The target is an HTH tetR-type domain-containing protein: MPSSTRRARERARTRDRIVEVALHVLETEGAAALTIRRIAAEVEYTAPVVYQHFANKDALVLELIAHGYDLMLAQARRIADEEPDVDRRVLRVAREYVRFAGEHPSLYQAMNDSAVDADARRRAAQPTVDLLLELLTTWSDAHGVVLADHADACEIVWGTLYGIASLGHFDTIGGQRAQRLAEQALGAILLGWRGQGGG

The starting binder is a nanobody, numbered sequentially along its chain: QVQLVESGGGLVQPGGSLRLSCVASGFTSGRYAVNWFRQAPGKEREFVAGVGWVTRSLYYADSVKGRFTVSRDDAKNTVYLQMNSLKPEDTGVYYCKRFDLRTREELWGQGTQVTVSS

Folding the sequences together gives this model.
Amino acid sequence: MPSSTRRARERARTRDRIVEVALHVLETEGAAALTIRRIAAEVEYTAPVVYQHFANKDALVLELIAHGYDLMLAQARRIADEEPDVDRRVLRVAREYVRFAGEHPSLYQAMNDSAVDADARRRAAQPTVDLLLELLTTWSDAHGVVLADHADACEIVWGTLYGIASLGHFDTIGGQRAQRLAEQALGAILLGWRGQGGG
Amino acid sequence: QVQLVESGGGLVQPGGSLRLSCVASGFTSGRYAVNWFRQAPGKEREFVAGVGWVTRSLYYADSVKGRFTVSRDDAKNTVYLQMNSLKPEDTGVYYCKRFDLRTREELWGQGTQVTVSS
């Protein structure tokens, strides 16, 4: 029955449209403007139609968070495909994290907002966390470095990048400088880890 | 209980080829990266090549680029190392290592001997 397939595609396009508009509202007007009625007006659907896709504002915000991680993951995959050097690859991903935070400040803040269900946020982040872990383990293997705890290494890198990105987010150090400092900071960490394994 | 079994090693003349396999027995499923290592007599274990789960990108040590190819067949839970243009310097025990992204656990095989000699 081709009509059921058509309806599934139409529902998917409607959902994508809602997310696209919601992201735009979030980035241009802020989280307070993000209401089901505001989104319904912008997409030219009724509020009940939007509610068919998203039960409440939190469900929509969670979808935007998932979208943010999808964007980050797509860029990291592109870097991995283009950059064969294991050191350069990790450093370029670090710069991309900070660049993303500067280009999507409201989305970046929503991705780190503790008000949304923590388990759901963690699940949305998991593919990106997996990529960082994979990049670090490949890097450590390639250099013969033994990381005492892979999860700690991942958290150290993430925490470092988060701190630098937050300085750029608050315009304390500028976006381009924040990207450069992220690369420099991660480079210093990697060098330190190699010195422990290299003796 | 998961075990990794390498196979395909053997004796080969310089310029020859071998194909190594790394198969998990008892492994149910998982999100894992696979890296190949080798250890020559009297030397430390060194990285050879690898394939990621998330990126699916291939990684090669400089010493094997252009001669070795890593690939994975997820349907068979198998990762391969195709070794072409083998040199005496490639002699060693070859190990596969799986790194489970969810559990962060490393799993090593027992190794397969590769000997390149005339």

The site is mostly helical and mixes acidic target residues (Asp81, Asp130, Glu134, Asp141) with nonpolar ones (Leu131, Leu133, Ala142). The nanobody meets it with all three CDR loops and two framework phenylalanines. Nothing here is measured: every structure and every effect on binding is a prediction. Each step edits the template, the best design so far.

## Step 1: T55S and R104K

Q: Up, down or flat: where do T55S and R104K send predicted binding?

A: Up. In CDR2, Ser55 gives up threonine's packing against target Ala80 but keeps both hydrogen bonds to Glu134, so the hydroxyl seems more useful than the methyl. Neighbouring Ser57 switches its hydrogen bond from target Asp81 to the Ala80 backbone. In CDR3, Lys104 keeps arginine's contact with target Leu133 and adds Ala151. Either edit could be responsible, and both enter the template.

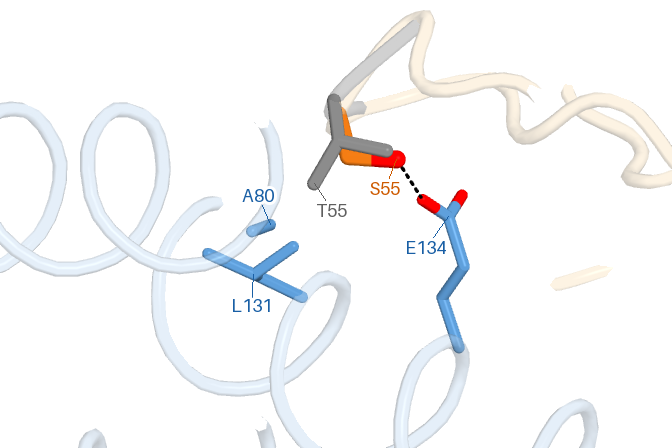
T55S beside target Ala80, Leu131 and Glu134, with the old side chain gray, the new one orange and target residues blue. In every panel, a dashed line is a polar contact in that particular model; the text goes by what most predictions agree on, which may be fewer bonds.

## Step 2: Y59F and L101M

Q: How would Y59F with L101M change engagement with the target?

A: Predicted engagement weakens sharply, and no reliable pose emerges. Phenylalanine lacks the hydroxyl of CDR2's Tyr59, which hydrogen-bonds to target Arg89. Methionine is more flexible than CDR3's Leu101, which rests on target Leu133 and Glu134. Either change might unsettle the fit, and neither is kept.

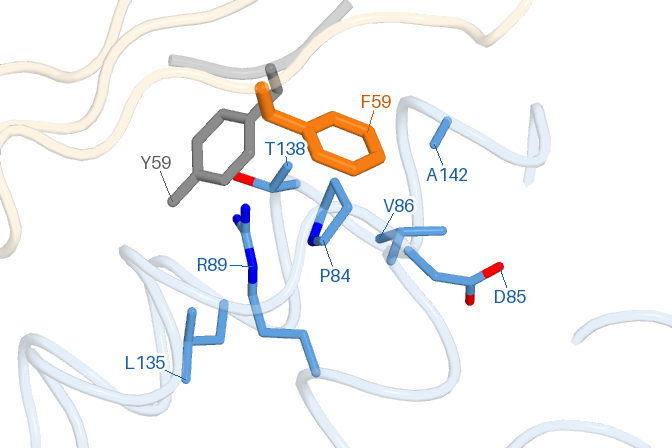
Y59F with target residues including Val86, Arg89 and Thr138.

## Step 3: G52Y and Y59M

Q: G52Y plus Y59M: good idea or bad idea for binding?

A: Bad idea; predicted binding drops. The binder adopts another pose. CDR2's Gly52 only grazes target Glu134, whereas Tyr52 lies against Leu71, Ala74 and Gln75. Met59 trades tyrosine's contacts with target Arg89 and Thr138 for Arg99. The new ring may not fit the original arrangement. The template stays.

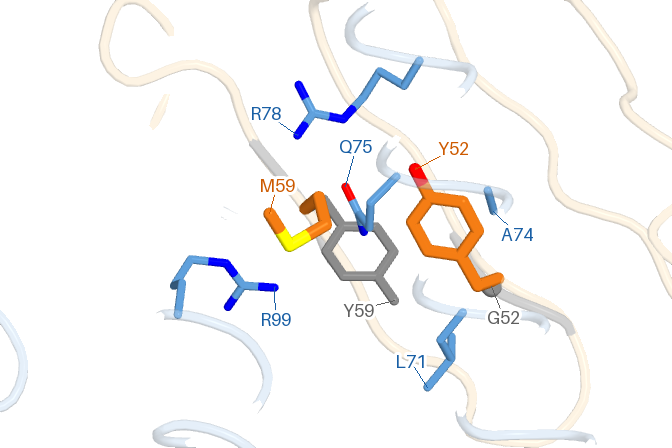
Y59M and G52Y near target Leu71, Ala74, Gln75 and Arg99, with the old binder laid onto the new pose.

## Step 4: G52S and L58I

Q: Do G52S and L58I move predicted binding up, down or not at all?

A: Far down, with no dependable pose. In the template, these CDR2 residues only brush the target, Gly52 at Glu134 and Leu58 at Arg89, so lost contacts explain little. Adding a side chain at 52 or branching next to the backbone at 58 may distort the loop. Both are dropped.

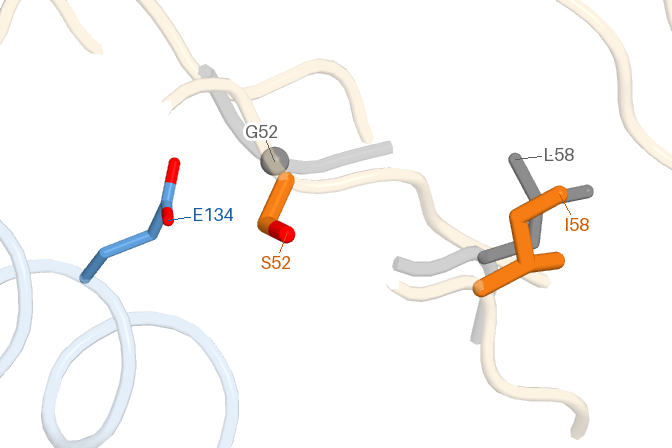
G52S and L58I, shown with target Glu134.

## Step 5: R31S

Q: What does R31S do to engagement?

A: It weakens predicted engagement. Arg31 in CDR1 forms a salt bridge with target Asp130, which serine scarcely reaches. That acid probably needs a polar partner long enough to meet it. The template keeps arginine.

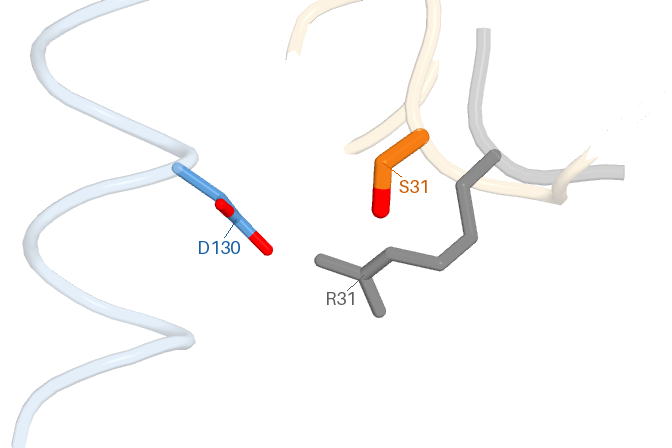
R31S next to target Asp130.

## Step 6: A33L

Q: Is A33L a good idea for binding?

A: Good idea; predicted affinity rises. Ala33 in CDR1 makes only glancing contact with target Glu134, while leucine settles against both Glu134 and Thr137. Even polar residues have carbon surfaces to pack against, and leucine likely fills a gap there without bringing a charge. It joins the template.

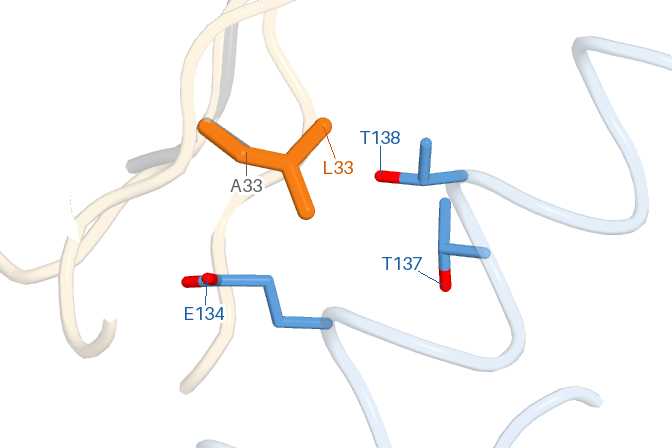
A33L against target Glu134, Thr137 and Thr138.

## Step 7: Y59R and F99Y

Q: Up, down or flat for Y59R with F99Y?

A: About flat, by prediction. In this template, Tyr59 lies against target Pro84, Asp85, Val86 and Ala142. Arginine instead touches Val86, Arg89 and Thr138, putting two positive charges close together, and binder Ser57 loses its bond to the Ala80 backbone. In CDR3, Tyr99 preserves phenylalanine's packing on target Leu133, Thr137 and His150. Gains and losses may cancel, and the template is unchanged.

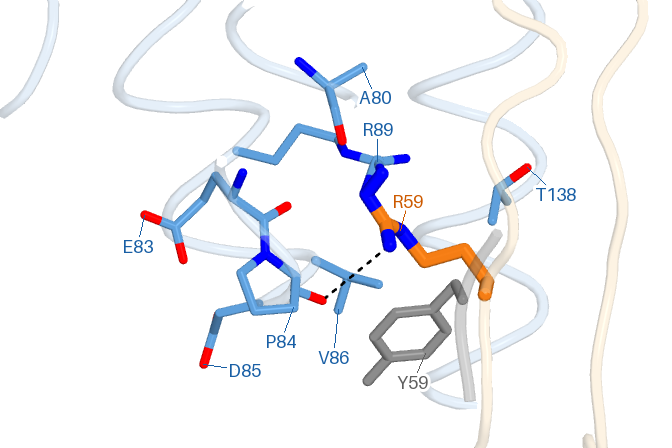
Y59R among target residues including Pro84, Val86, Arg89 and Thr138.

## Step 8: G52Y and R56K

Q: How does engagement respond to G52Y with R56K?

A: It is predicted to weaken greatly, leaving no trustworthy pose. Both original CDR2 residues sit at the fringe of target Glu134. Lysine preserves the charge at 56, so the bulky ring at 52 is the likelier cause, though the pairing cannot prove it. Neither edit survives.

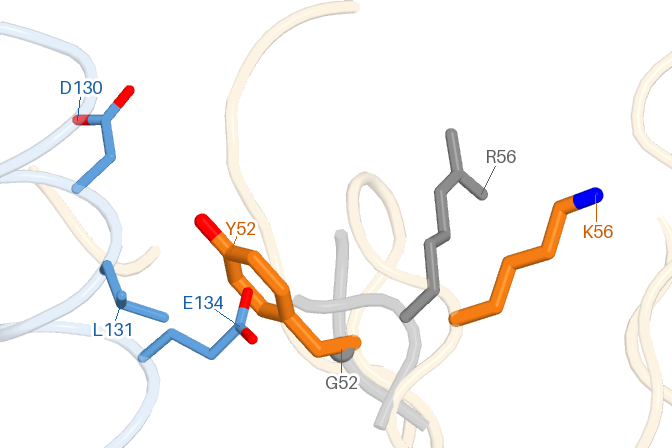
G52Y and R56K near target Asp130, Leu131 and Glu134, with the variant laid onto the earlier pose.

## Step 9: V54M

Q: And V54M: good idea or bad?

A: Bad idea; predicted binding collapses, and no pose is convincing. Val54 in CDR2 nestles against target Asp130 and Leu131 while its backbone hydrogen-bonds to Arg77 and Glu134. Methionine is also nonpolar, but its longer, unbranched shape may push that backbone away from its partners. Valine stays.

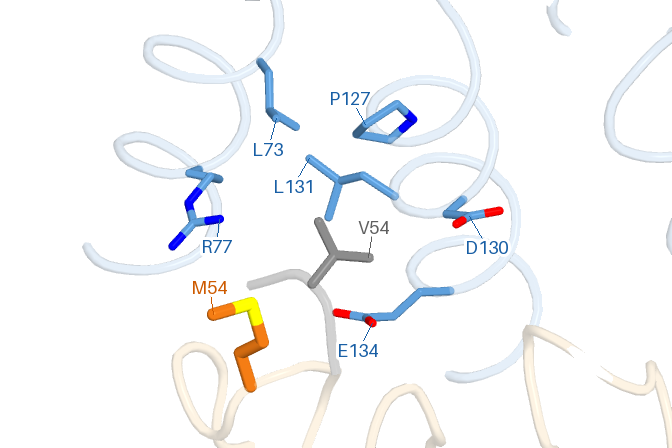
V54M near target Arg77, Asp130, Leu131 and Glu134, with the variant laid onto the earlier pose.

## Step 10: W53G and R102D

Q: Which way do W53G and R102D move predicted binding: up, down or flat?

A: Up. Position 53 in CDR2 bonds to target Glu134 through its backbone, which glycine does just as tryptophan did. Neither arginine nor aspartate at 102 in CDR3 holds a steady contact with the target. The contacts do not explain this gain or say which edit supplies it. Both pass into the template.

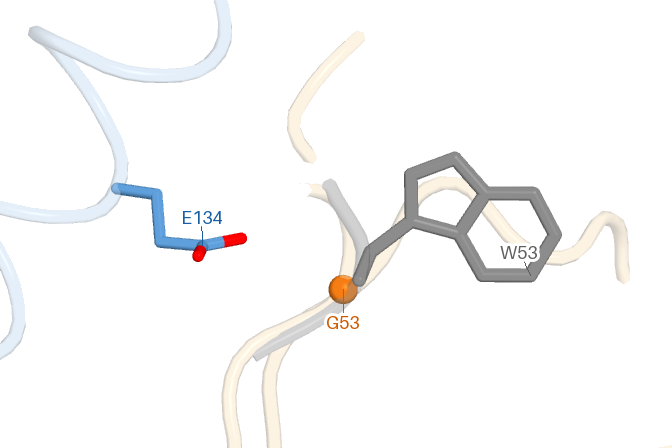
W53G beside target Glu134.

## Step 11: L33K

Q: How would L33K alter engagement?

A: Predicted engagement weakens. Lysine retains leucine's packing on target Glu134 and Thr137, adding a hydrogen bond to Thr137 and a salt bridge to Asp141. Meanwhile, binder Leu58 loses a backbone bond to target Arg89. Stripping water from a charge is costly, and the new bonds may not repay it, especially as binder Lys97 already pairs with Asp141. Leucine remains.

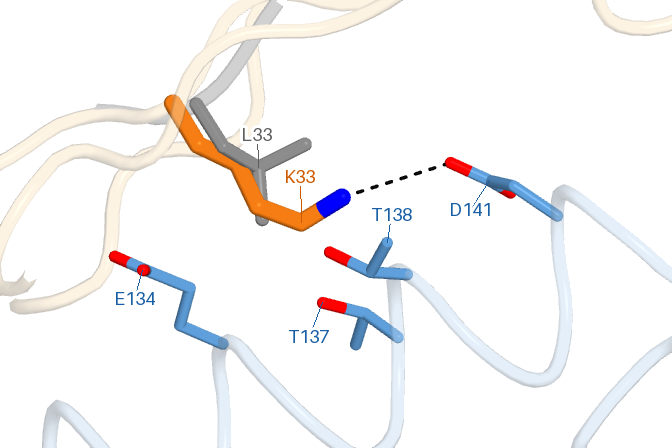
L33K with target Glu134, Thr137, Thr138 and Asp141.

## Step 12: G52N and E106S

Q: G52N with E106S: good or bad for binding?

A: Bad; predicted binding plunges, with no credible pose. Serine removes CDR3's Glu106 charge from near target Asp141, which ought to ease repulsion. But asparagine again puts a side chain at 52, beside target Glu134, perhaps overwhelming any benefit. Neither is adopted.

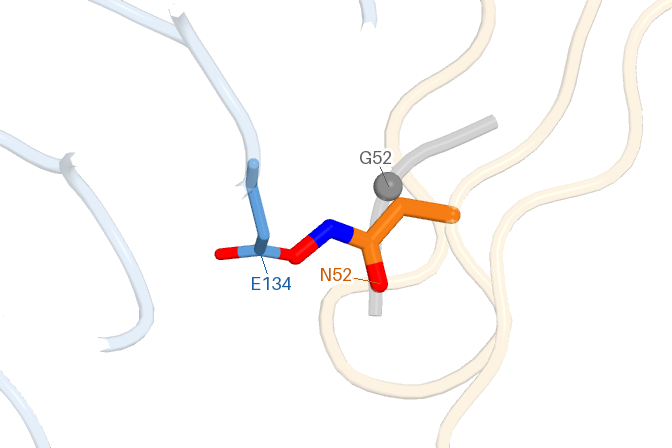
G52N next to target Glu134.

## Step 13: G52H and V54N

Q: With G52H and V54N, is predicted binding up, down or flat?

A: Steeply down, and the pose is unresolved. Histidine adds a ring where Gly52 skims target Glu134. Asparagine puts a polar amide where Val54 packs against target Asp130 and Leu131. Either could disrupt CDR2, so the template stands.

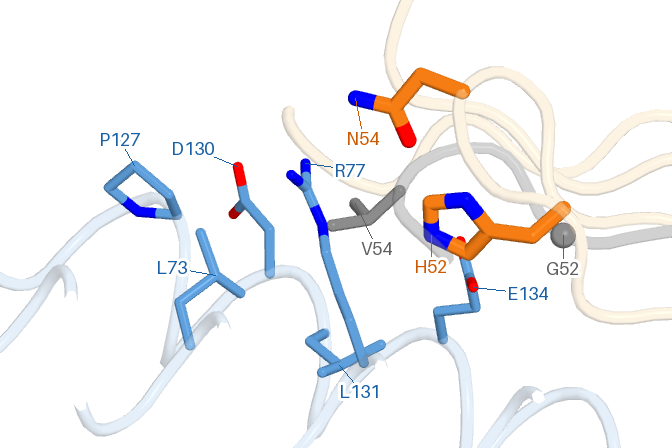
V54N and G52H near target Asp130, Leu131 and Glu134, with the variant laid onto the earlier pose.

## Step 14: R31N

Q: How does R31N change engagement?

A: It strengthens predicted engagement. Asparagine replaces the salt bridge to target Asp130 with a hydrogen bond, keeping a link that serine could not. Elsewhere, the backbones of binder Arg56 and Ser57 now bond to target Asp81, replacing an earlier Ser57 bond to it, and binder Glu106 is no longer close to Asp141. The shorter partner may let the whole binder seat better. Asn31 enters the template.

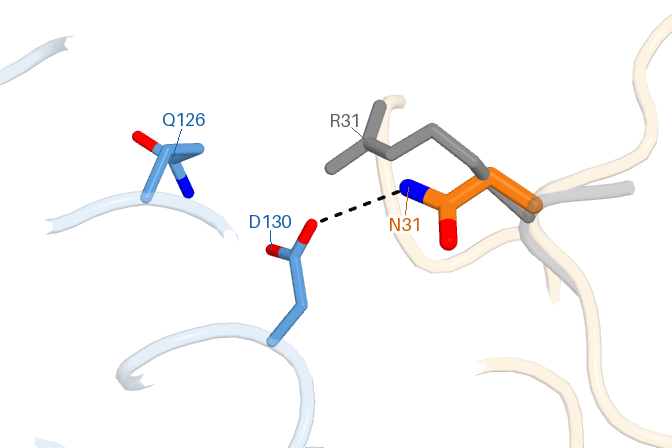
R31N with target Gln126 and Asp130.

## Step 15: N35D and S55T

Q: Are N35D and S55T a good idea together?

A: No; predicted binding falls a long way, and the pose changes. Asn35 in CDR1 hydrogen-bonds to target Asp141, whereas Asp35 pairs with Arg13. Thr55 leaves serine's partner, target Glu134, for His67, Leu71 and His104. Since threonine occupied the original site in the starting design, repulsion between Asp35 and Asp141 is the stronger suspect. Both edits are discarded.

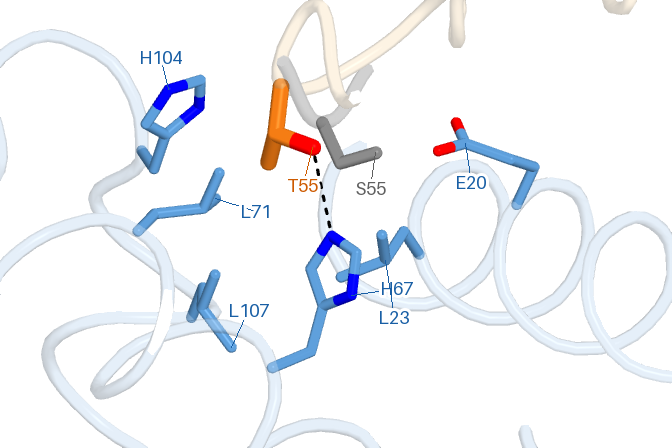
S55T near target His67, Leu71 and His104, with the old binder laid onto the new pose.

## Step 16: G52L

Q: Up, down or flat for G52L?

A: Far down in prediction, without a reliable pose. Here replacing Gly52 is enough by itself, despite its faint contact with target Glu134. Every variant with a side chain here has lost ground, suggesting that there is no room or that the loop needs glycine's backbone freedom. Glycine stays.

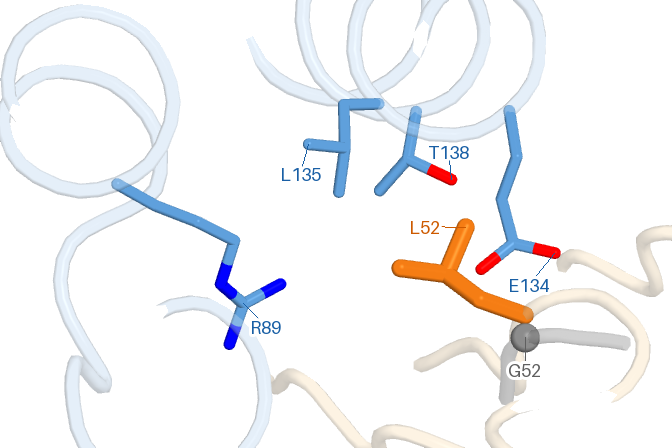
G52L near target Arg89, Glu134, Leu135 and Thr138, with the variant laid onto the earlier pose.

## Step 17: S55G

Q: What would S55G do to engagement?

A: Predicted engagement weakens. Both of serine's hydrogen bonds to target Glu134 disappear, as do the backbone bonds from binder Arg56 and Ser57 to Asp81. Binder Tyr59 gains packing on target Arg89, apparently too little to compensate. The hydroxyl probably steadies this stretch of CDR2, and the template keeps it.

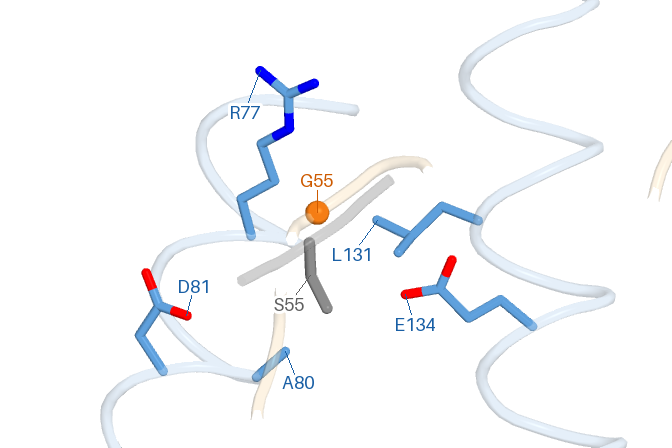
S55G among target Arg77, Ala80, Asp81, Leu131 and Glu134.

## What this target wants

The best design is the template from step 14: QVQLVESGGGLVQPGGSLRLSCVASGFTSGNYLVNWFRQAPGKEREFVAGVGGVSRSLYYADSVKGRFTVSRDDAKNTVYLQMNSLKPEDTGVYYCKRFDLDTKEELWGQGTQVTVSS

It carries R31N, A33L, W53G, T55S, R102D and R104K. Its modelled interface is confident, and its predicted binding is far better than at the start.

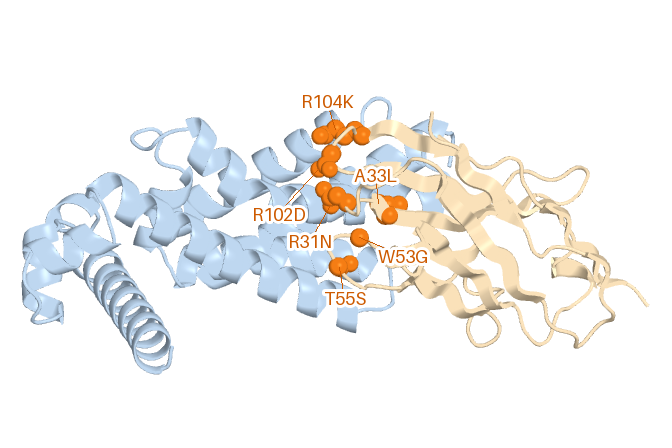
The final complex, with the target pale blue, the binder pale orange and side chains that differ from the start as orange spheres.

The predictions favor a compact CDR2 whose backbone bonds to target Arg77, Asp81, Arg89 and Glu134. That means glycine at binder position 52, a short branched nonpolar residue at 54 and a small hydroxyl at 55, with no side chain needed at 53. In CDR1, they favor asparagine at 31 for target Asp130 and uncharged leucine at 33 against Glu134 and Thr137.

Around target Asp141, the modelled interface uses the binder's neutral Asn35, positive Lys97 and framework Phe37 and Phe47. Binder Phe99, Leu101 and Lys104 cover target Leu133, and Tyr59 rests on Val86 and Ala142. None of these positions is edited alone, so their requirements are less certain.

The predictions argue against any side chain at 52, extra length at 54, losing the polar contact at 31 or 55, lysine at 33 and probably an acid at 35. They favor preserving the close fit of CDR2 over simply adding salt bridges to this acidic surface.